# Designing a minibinder against orotate phosphoribosyltransferase

The target is a Pseudomonadota orotate phosphoribosyltransferase, an enzyme of pyrimidine biosynthesis.

Target sequence: MIFSNRDQAARLLADKLAAYRGKNPLILAIPRGAVPMAKIVADALGGEFDVVLVRKLGAPGNPEFAIGAIDETGWAYLGPYAAMAGADSGYIERIKAQELATIRKRRAQYSPLHPPIDPQGRIVIVIDDGLATGSTMLAALHALRSRAPQKLVCAVPVAPPDTLERVGEKSDEVVCLHAPENFQAVGQFYADFGQVEDEEVIALLSERKKP

Starting binder, 71 residues: MDDIDMSKLSQDDQSYIRMLFRMIRFAKKQGLPKSEINEPRNAAENHLEDLQRKSPNDQIDAALRALEALR

The two are predicted to dock like this:
């Protein structure tokens, strides 16, 4: 299965999410590629959209191994391996501060006129254009669970089956259009997979109505 | 896993791989969910496969076999 582009994939996702029409869902996009998709889905379902900003916290000496994650409120979690990875309290405080500063700079860039939309009590649908490892989606779902949404849904056009199993453990529902066993990169499932630039993200978020 | 000979690998690689194996064993012993066990397992597999592409040797093969035995 090959999608024509992100817009087509978003319309197909919206069809699968039809049960949420009229329920004012909050569509949260993992930037950047999913932001235009989140607008399409939000418009189709009569909901709102925003970005979700999370960053992984890397192990000391081995930043590719995540020991936790942090969100834009400053809420952070540590997985069970932080101490084993050599992360003492001083390191953890430093990496949290670094990553939070990066997140806040990105929020200020993307939506200076709109505060983040509060997920508490909402039907939250987190969208990406596809999942390879799913590590950013997992971090986002974990952080959003702490915000007490009414329901937490992961929706993606394409992901490998083992990644879908992992995100299913962190969400109330998973919606996926294509779950191929043979997966190399998200872009192989799109005929047109151009980059979504910061300017497009900013424009889409600025077009939202003020609260 | 401390007895796997990795002397052909850098000290940083040896330390990282041994750390990941300790994490896998800990997670299995504690009965952690598959998602928690899979994090260090996937990291170890990816790192070892990357090393094998760059500089193949029998110690990397032995480490990959040991990783599979932990499944």
């Amino acid at each position: 299965m090959i999608f024509s582009n992100r817009d087509q994939a978003a319309r197909l996702l919206a069809d699968k999410l039809a049960a949420y029409r009229g329920k004012n869902p909050l569509i949260l996009a993992i930037p950047r590629g999913a932001v235009p998709m989140a607008k399409i889905v939000a418009d189709a379902l009569g909901g709102e959209f925003d970005v979700v900003l999370v960053r992984k916290l890397g192990a000391p000496g081995n930043p590719e191994f995540a020991i936790g994650a942090i969100d834009e409120t400053g809420w952070a979690y540590l997985g069970p391996y932080a101490a084993m990875a050599g992360a003492d309290s001083g390191y953890i405080e430093r990496i949290k501060a670094q990553e939070l500063a990066t997140i806040r700079k990105r929020r200020a860039q993307y939506s200076p006129l709109h505060p983040p939309i509060d997920p508490q009590g909402r039907i939250v649908i987190v969208i990406d254009d596809g999942l390879a490892t799913g590590s950013t989606m997992l971090a986002a779902l974990h952080a959003l669970r702490s915000r007490a949404p009414q329901k937490l849904v992961c929706a993606v056009p394409v992901a490998p089956p083992d990644t879908l199993e992992r995100v299913g453990e962190k969400s109330d529902e998973v919606v996926c259009l294509h779950a191929p066993e043979n997966f190399q990169a998200v872009g192989q499932f799109y005929a047109d997979f151009g980059q979504v630039e910061d300017e497009e993200v900013i424009a889409l978020l600025s077009e939202r109505k003020k609260p | 896993m401390d007895d796997i000979d990795m002397s052909k690998l850098s000290q940083d690689d040896q330390s990282y791989i041994r750390m990941l194996f300790r994490m896998i064993r800990f997670a299995k012993k504690q009965g952690l969910p598959k998602s928690e066990i899979n994090e260090p397992r996937n990291a170890a597999e990816n790192h070892l496969e990357d090393l094998q592409r760059k500089s193949p040797n029998d110690q990397i093969d032995a480490a990959l076999r040991a990783l599979e035995a932990l499944r």

The target's site includes a loop bearing Asn62, Glu64 and Phe65, a nonpolar stretch from Pro80 to Ala85, and nearby Arg166. The binder meets it with helix 1, helix 2 and their connecting loop. All structures and binding outcomes here are computed, not measured.

Each candidate is built on, and compared with, the running best. Edited residues belong to the binder, and their contact partners to the target.

## 1. Tyr16Asn + Ser35His

Tyr16, on helix 1, lies against Asn62, Glu64 and Phe65, while Ser35, on helix 2, grazes Glu169. The candidate is predicted to bind much more weakly and has no reliable pose. Asparagine may be too small to cover the target loop, though either edit could be responsible.

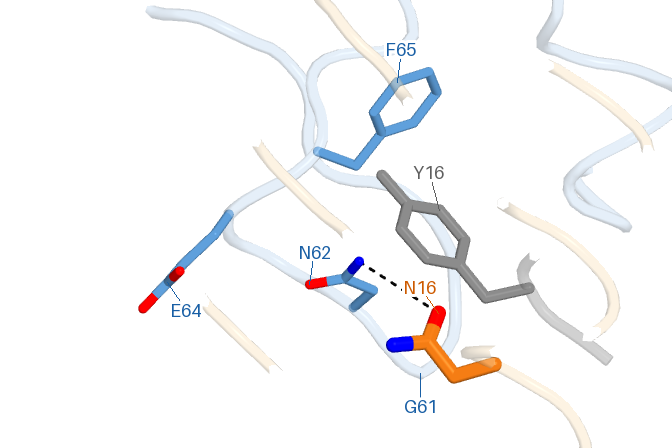
Tyr16Asn beside target Asn62, Glu64 and Phe65, with the old side chain gray, the new one orange and target residues blue. Here and below, any dashes link polar atoms that lie close in one sampled model; the text counts only contacts that most of the models share.

## 2. Glu39Tyr + Asn46Met

On helix 2, Glu39 forms a salt bridge with Arg166, and Asn46 has no lasting contact. The calculation favors the pair, which becomes the running best.

Tyr39 packs against Phe65, Ala66 and Thr133 and hydrogen-bonds to the Ala66 backbone. Binder Pro33 and Lys34 gain contacts with Asp162, and Lys34 pairs with Glu181. Met46 makes no stable contact, so tyrosine, combining a broad ring with a hydroxyl, is the likelier contributor.

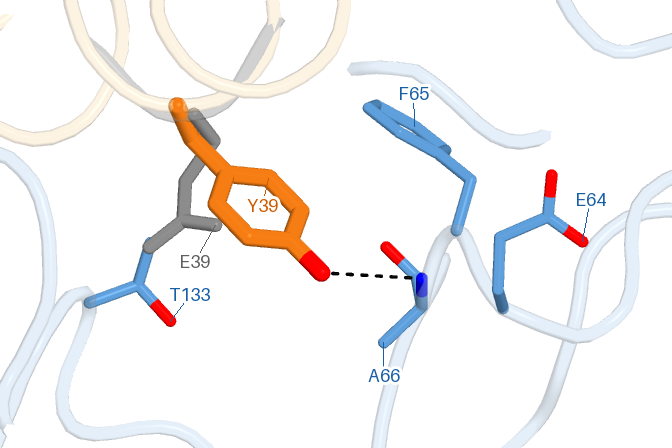
Glu39Tyr near target Phe65, Ala66 and Thr133, with the old binder overlaid on the new pose.

## 3. Met19Tyr + Ala27Leu + Glu45Leu

Met19 and Ala27, on helix 1, touch Ala85 and Tyr81 respectively; Glu45, on helix 2, hydrogen-bonds to Gln184. The combination is predicted to be very damaging, and no dependable pose emerges. Leu27 may crowd Tyr81, and Leu45 cannot keep the side-chain hydrogen bond.

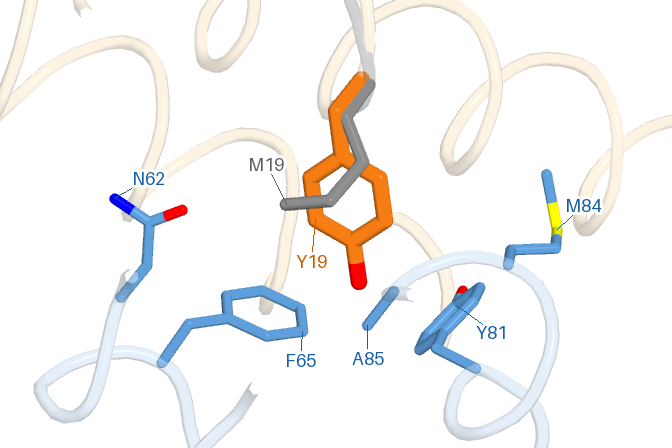
Met19Tyr on the earlier pose, near target Phe65, Met84 and Ala85.

## 4. Met19Leu + Met23Asn + Glu45Gln

Met19 touches Ala85 and Glu45 bonds to Gln184, while Met23, on helix 1, nestles among Phe65, Tyr81, Met84 and Ala85. The calculation strongly disfavors this candidate, leaving its placement uncertain. Short, polar asparagine in that nonpolar cluster is a plausible cause.

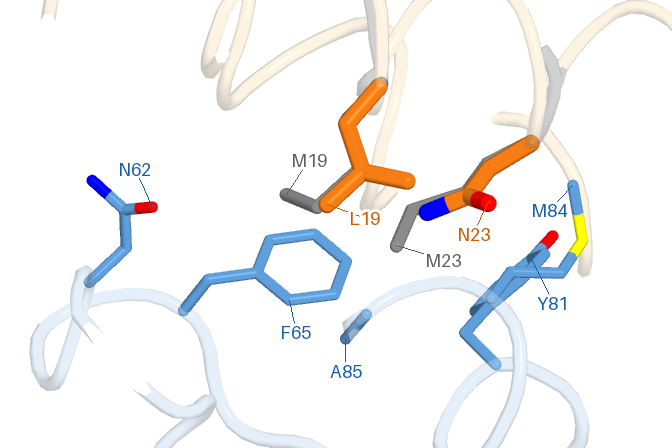
Met23Asn + Met19Leu on the earlier pose, among target Phe65, Tyr81, Met84 and Ala85.

## 5. Glu36Lys + Glu45Asp

Glu36, on helix 2, touches Pro80, makes a backbone hydrogen bond with Tyr81 and pairs with Arg166; Glu45 bonds to Gln184. Predicted binding is far weaker, with no settled pose. Lysine may repel Arg166, and the shorter aspartate may miss Gln184.

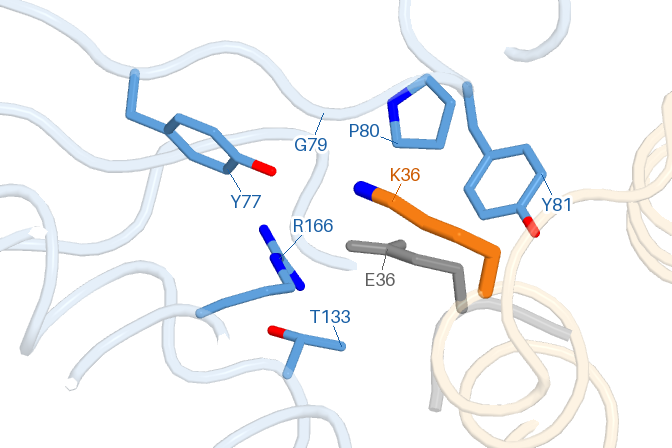
Glu36Lys on the earlier pose, near target Pro80, Tyr81 and Arg166.

## 6. Tyr16Arg + Arg22Leu + Lys34Thr

Tyr16 covers Asn62 and Phe65, and Arg22 brushes Met84. Lys34, on helix 2, has a backbone hydrogen bond with Asp162 and a salt bridge with Glu181. These edits are predicted to be highly damaging. The pose is unresolved, perhaps because an aromatic ring and a charge pair disappear together.

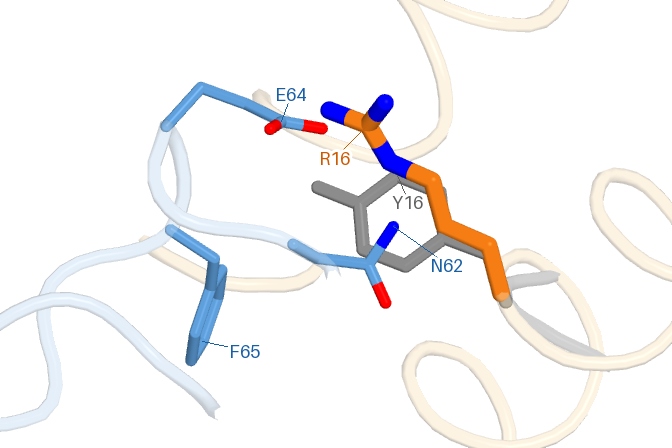
Tyr16Arg on the earlier pose, beside target Asn62, Glu64 and Phe65.

## 7. Met23Leu + Glu36Ile + Tyr39Ile

Met23 fills the cluster around Tyr81, Glu36 pairs with Arg166, and Tyr39 contacts Phe65, Ala66 and Thr133. The candidate is predicted to bind far more weakly and cannot be placed reliably. Branched nonpolar side chains supply neither the charge nor the hydroxyl, and leucine may fit less readily than flexible methionine.

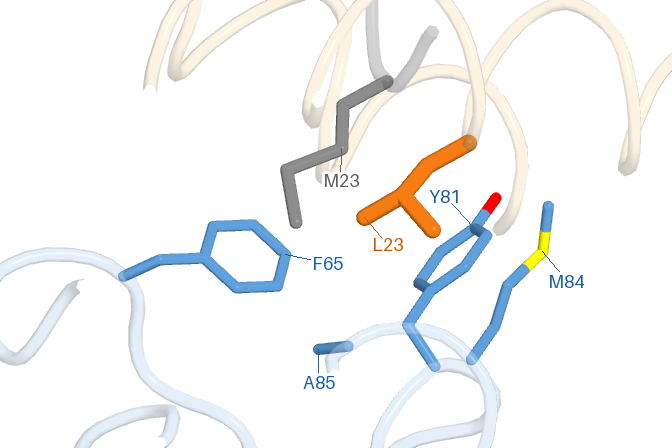
Met23Leu among target Phe65, Tyr81, Met84 and Ala85.

## 8. Tyr16Ser + Asn42Arg

Tyr16 rests on Asn62 and Phe65. Asn42, on helix 2, touches Gln184 and hydrogen-bonds to the backbone of Phe183 and Gln184. The pair is heavily disfavored by the calculation.

In a shifted pose, Ser16 bonds to Glu64, and Arg42 touches Thr133 and Pro160 and pairs with Asp162. Binder Met23 loses Ala85, while Pro33 and Lys34 lose Asp162. The new polar contacts apparently cannot repay what is displaced.

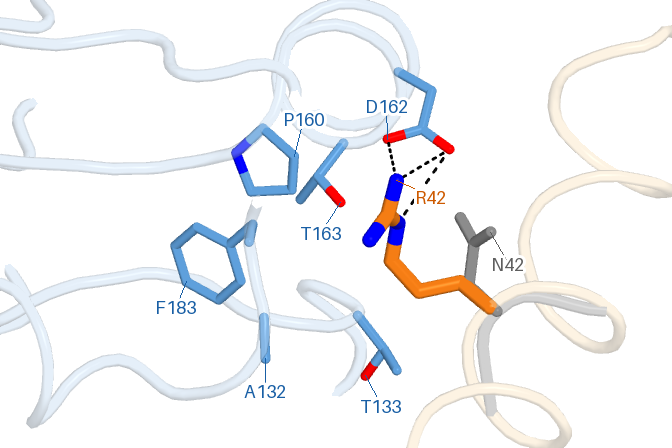
Asn42Arg near target Thr133, Pro160 and Asp162, with the old binder overlaid on the new pose.

## 9. Met19Leu + Phe26Glu + Ala27Gly

These helix 1 residues touch Ala85, Met84 and Tyr81 respectively. The candidate is predicted to bind more tightly and becomes the running best.

Leu19 reaches both Met84 and Ala85, Glu26 still touches Met84, and Gly27 only skims Tyr81. Binder Met23 gains a backbone hydrogen bond with Tyr81, and Leu32 now packs against that residue. Removing bulk may let the helix settle closer, although no edit is isolated.

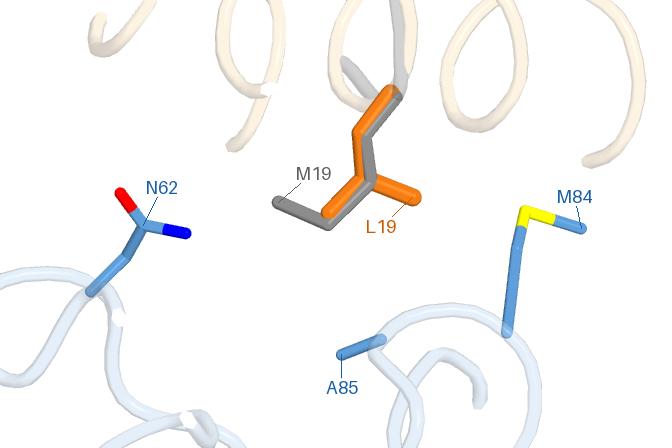
Met19Leu near target Asn62, Met84 and Ala85.

## 10. Leu32His + Asn42Leu

Leu32, in the connecting loop, lies on Pro80 and Tyr81; Asn42 bonds to the Phe183 and Gln184 backbone. The calculation strongly disfavors the pair and finds no trustworthy pose. Histidine may suit the nonpolar patch poorly, while leucine gives up the amide's hydrogen bonds.

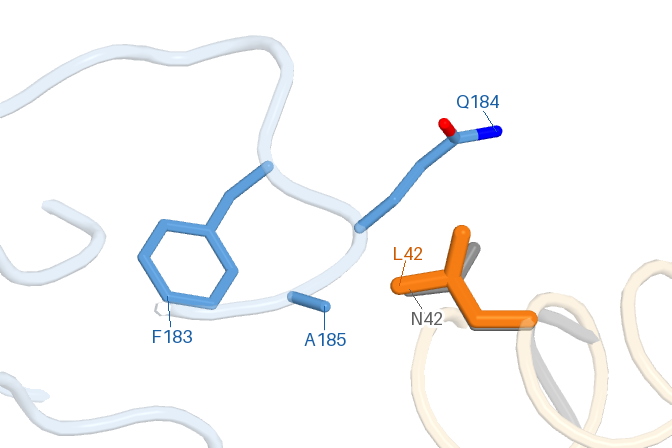
Asn42Leu on the earlier pose, beside target Phe183, Gln184 and Ala185.

## 11. Arg25Glu + Gly27Ala

On helix 1, Arg25 has no persistent contact, and Gly27 skims Tyr81. Much weaker binding is predicted.

Ala27 presses on Tyr81 and the pose shifts. Binder Leu19 loses Met84 and Ala85, and Met23 loses its hydrogen bond. Even a methyl group may hold this version of the helix away, though the charge reversal at Glu25, which stays out of contact, could also matter.

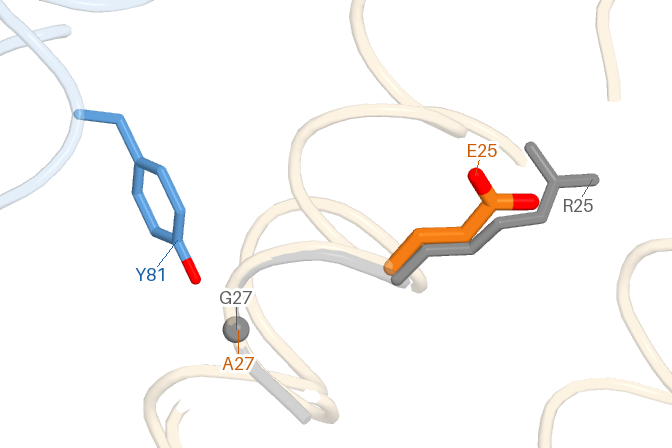
Gly27Ala + Arg25Glu with target Tyr81, the old binder overlaid on the new pose.

## 12. Leu19His + Ala43Lys + Glu45Asp

Leu19 covers Met84 and Ala85; on helix 2, Ala43 touches Phe65 and Glu45 bonds to Gln184. The set is predicted to be severely damaging.

His19 and Lys43 hydrogen-bond to the backbone of Met84 and Glu64 respectively, but Asp45 loses contact, and binder Tyr16 stops packing against Asn62 and Phe65. Trading nonpolar packing for hydrogen bonds seems unprofitable here.

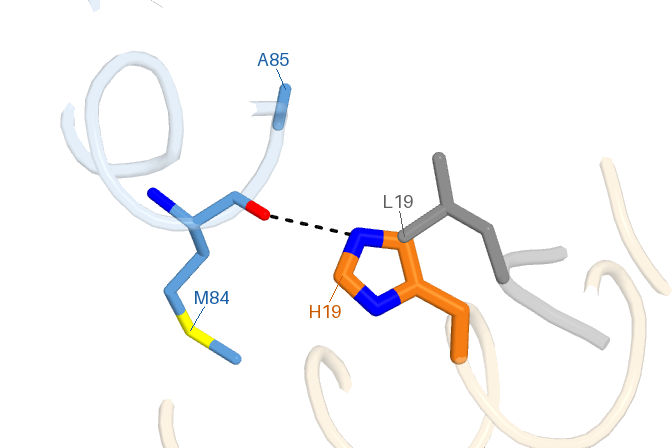
Leu19His beside target Met84 and Ala85.

## 13. Met23Gln + Lys34Arg + Ala43Ser

Met23 occupies the nonpolar cluster, Lys34 engages Asp162 and Glu181, and Ala43 touches Phe65. Predicted binding weakens sharply, and no credible pose remains. Glutamine and serine both bring polar groups against Phe65, which may be costly to bury.

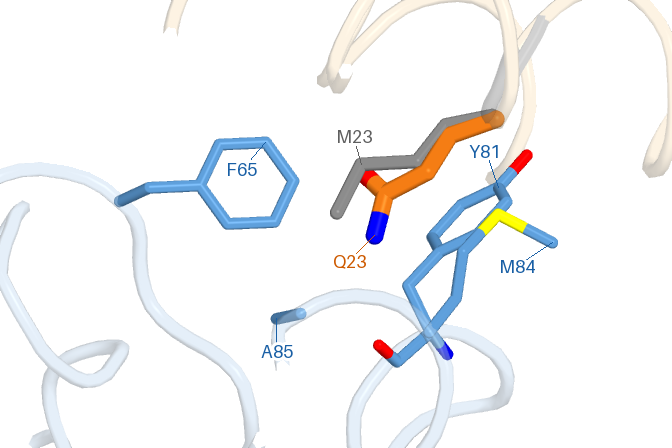
Met23Gln on the earlier pose, among target Phe65, Tyr81, Met84 and Ala85.

## 14. Lys34Arg + Glu36Lys

Lys34 and Glu36 form salt bridges with Glu181 and Arg166 respectively. The calculation heavily disfavors the candidate, whose pose is uncertain. As in candidate 5, repulsion between Lys36 and Arg166 is plausible, though the bulkier Arg34 may contribute.

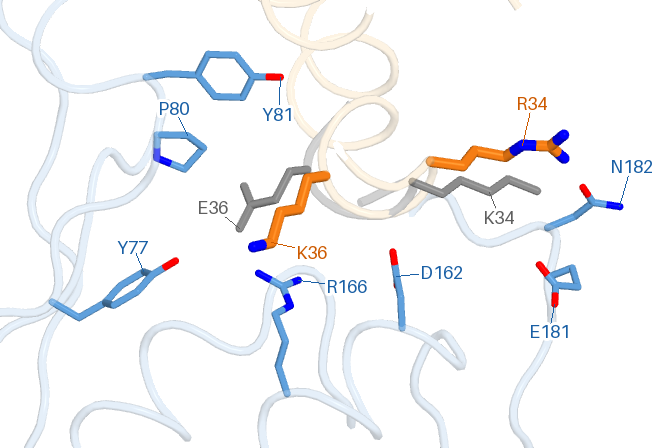
Glu36Lys + Lys34Arg on the earlier pose, near target Asp162, Arg166 and Glu181.

## 15. Leu19Trp + Asn42Leu

Leu19 rests on Met84 and Ala85, and Asn42 bonds to the Phe183 and Gln184 backbone. The pair is predicted to be tolerated, with little net change, and is not carried forward.

The pose shifts: Trp19 spans Ala59, Asn62, Phe65 and Ala85, and Leu42 meets Asp162 and Thr163. Binder Tyr16 and Met23 lose Phe65, so gains and losses may cancel. Leu42 alone therefore seems insufficient to explain candidate 10.

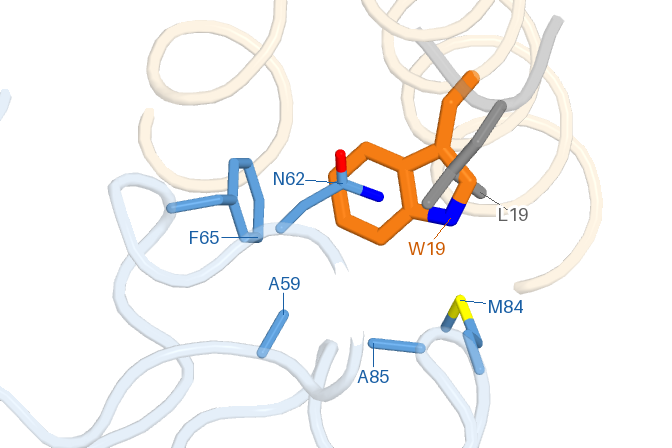
Leu19Trp among target Ala59, Asn62, Phe65 and Ala85.

## 16. Tyr16Arg + Tyr39Gln + Glu45Arg

Tyr16 contacts Asn62, Glu64 and Phe65; Tyr39 contacts Phe65, Ala66 and Thr133; Glu45 bonds to Gln184. This candidate is predicted to bind more weakly.

Gln39 preserves most of tyrosine's contacts, including the Ala66 backbone bond. Arg16 and Arg45 merely graze Asn62 and Gln184, and binder Leu19 loses its packing, so the arginines are the likelier cause.

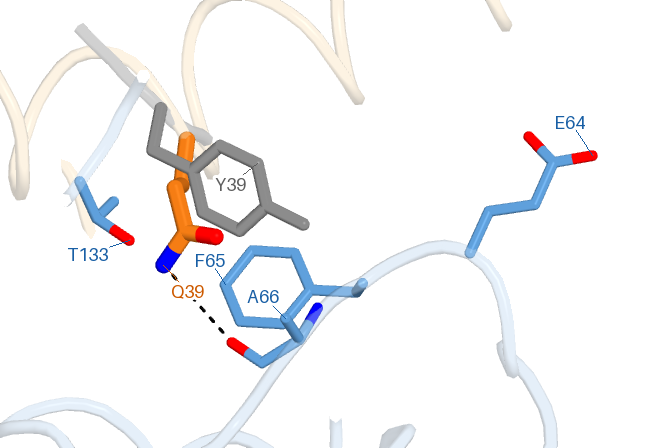
Tyr39Gln beside target Phe65, Ala66 and Thr133.

## 17. Met23Asn + Lys34Arg

Met23 sits among Phe65, Tyr81, Met84 and Ala85, while Lys34 holds Asp162 and Glu181. The edits are predicted to be very damaging.

The binder adopts a different pose, with Asn23 at Ala108 and Pro112 and Arg34 lacking a stable partner. Losing methionine's nonpolar reach probably unseats it, although Arg34 cannot be excluded.

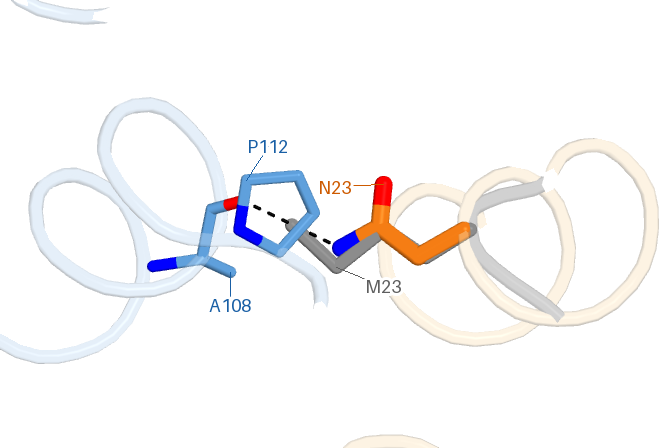
Met23Asn near target Ala108 and Pro112, with the old binder overlaid on the new pose.

## 18. Leu19Phe + Pro33Ser + Ile37Val

Leu19 covers Met84 and Ala85, Pro33 in the loop touches Asp162, and Ile37 on helix 2 brushes Tyr81. Predicted binding is essentially unchanged, and the running best stands.

Phe19 reaches Asn62, Phe65 and Ala85, Ser33 hydrogen-bonds to Asp162, and Val37 still brushes Tyr81. Binder Tyr16 loses Phe65 and Glu36 loses its salt bridge. As with tryptophan, the ring seems to redistribute packing without adding to it.

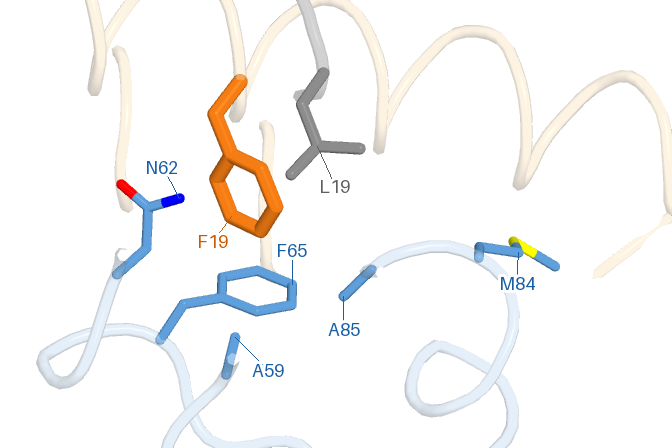
Leu19Phe among target Asn62, Phe65 and Ala85.

## What the predictions favor

The best design overall is candidate 9, carrying Met19Leu + Phe26Glu + Ala27Gly + Glu39Tyr + Asn46Met. It is predicted to bind more tightly than the start, with a confidently modelled interface.

Final binder: MDDIDMSKLSQDDQSYIRLLFRMIREGKKQGLPKSEINYPRNAAEMHLEDLQRKSPNDQIDAALRALEALR

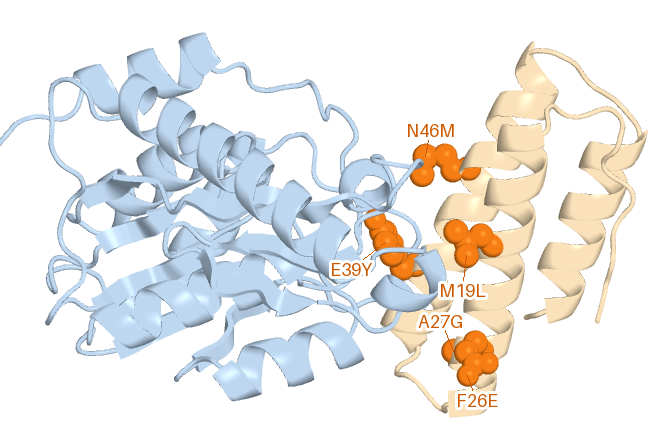
The final complex, with the target pale blue, the binder pale orange and side chains that differ from the start as orange spheres.

Because edits came in groups, each position's preference is an inference. The predictions favor nonpolar coverage of target Phe65, Tyr81, Met84 and Ala85, centered on binder Met23 and supported by Tyr16, Leu19, Leu32, Pro40 and Ala43. Binder position 19 also accepts phenylalanine or tryptophan in the combinations tried, while position 27 appears to want minimal bulk.

On helix 2, they favor Tyr39 reaching the target's Ala66 backbone, Lys34 opposite Glu181, and Glu36 opposite Arg166. Binder Ser35 bonds to Asp162, Thr163 and Arg166, while Asn42 and Glu45 engage Gln184, although Asn42 is replaceable in a shifted pose.

The predictions argue against polar replacements at binder positions 23 and 43, removing the ring at 16, crowding at 27, a positive charge at 36, and new hydrogen bonds bought at the expense of existing packing.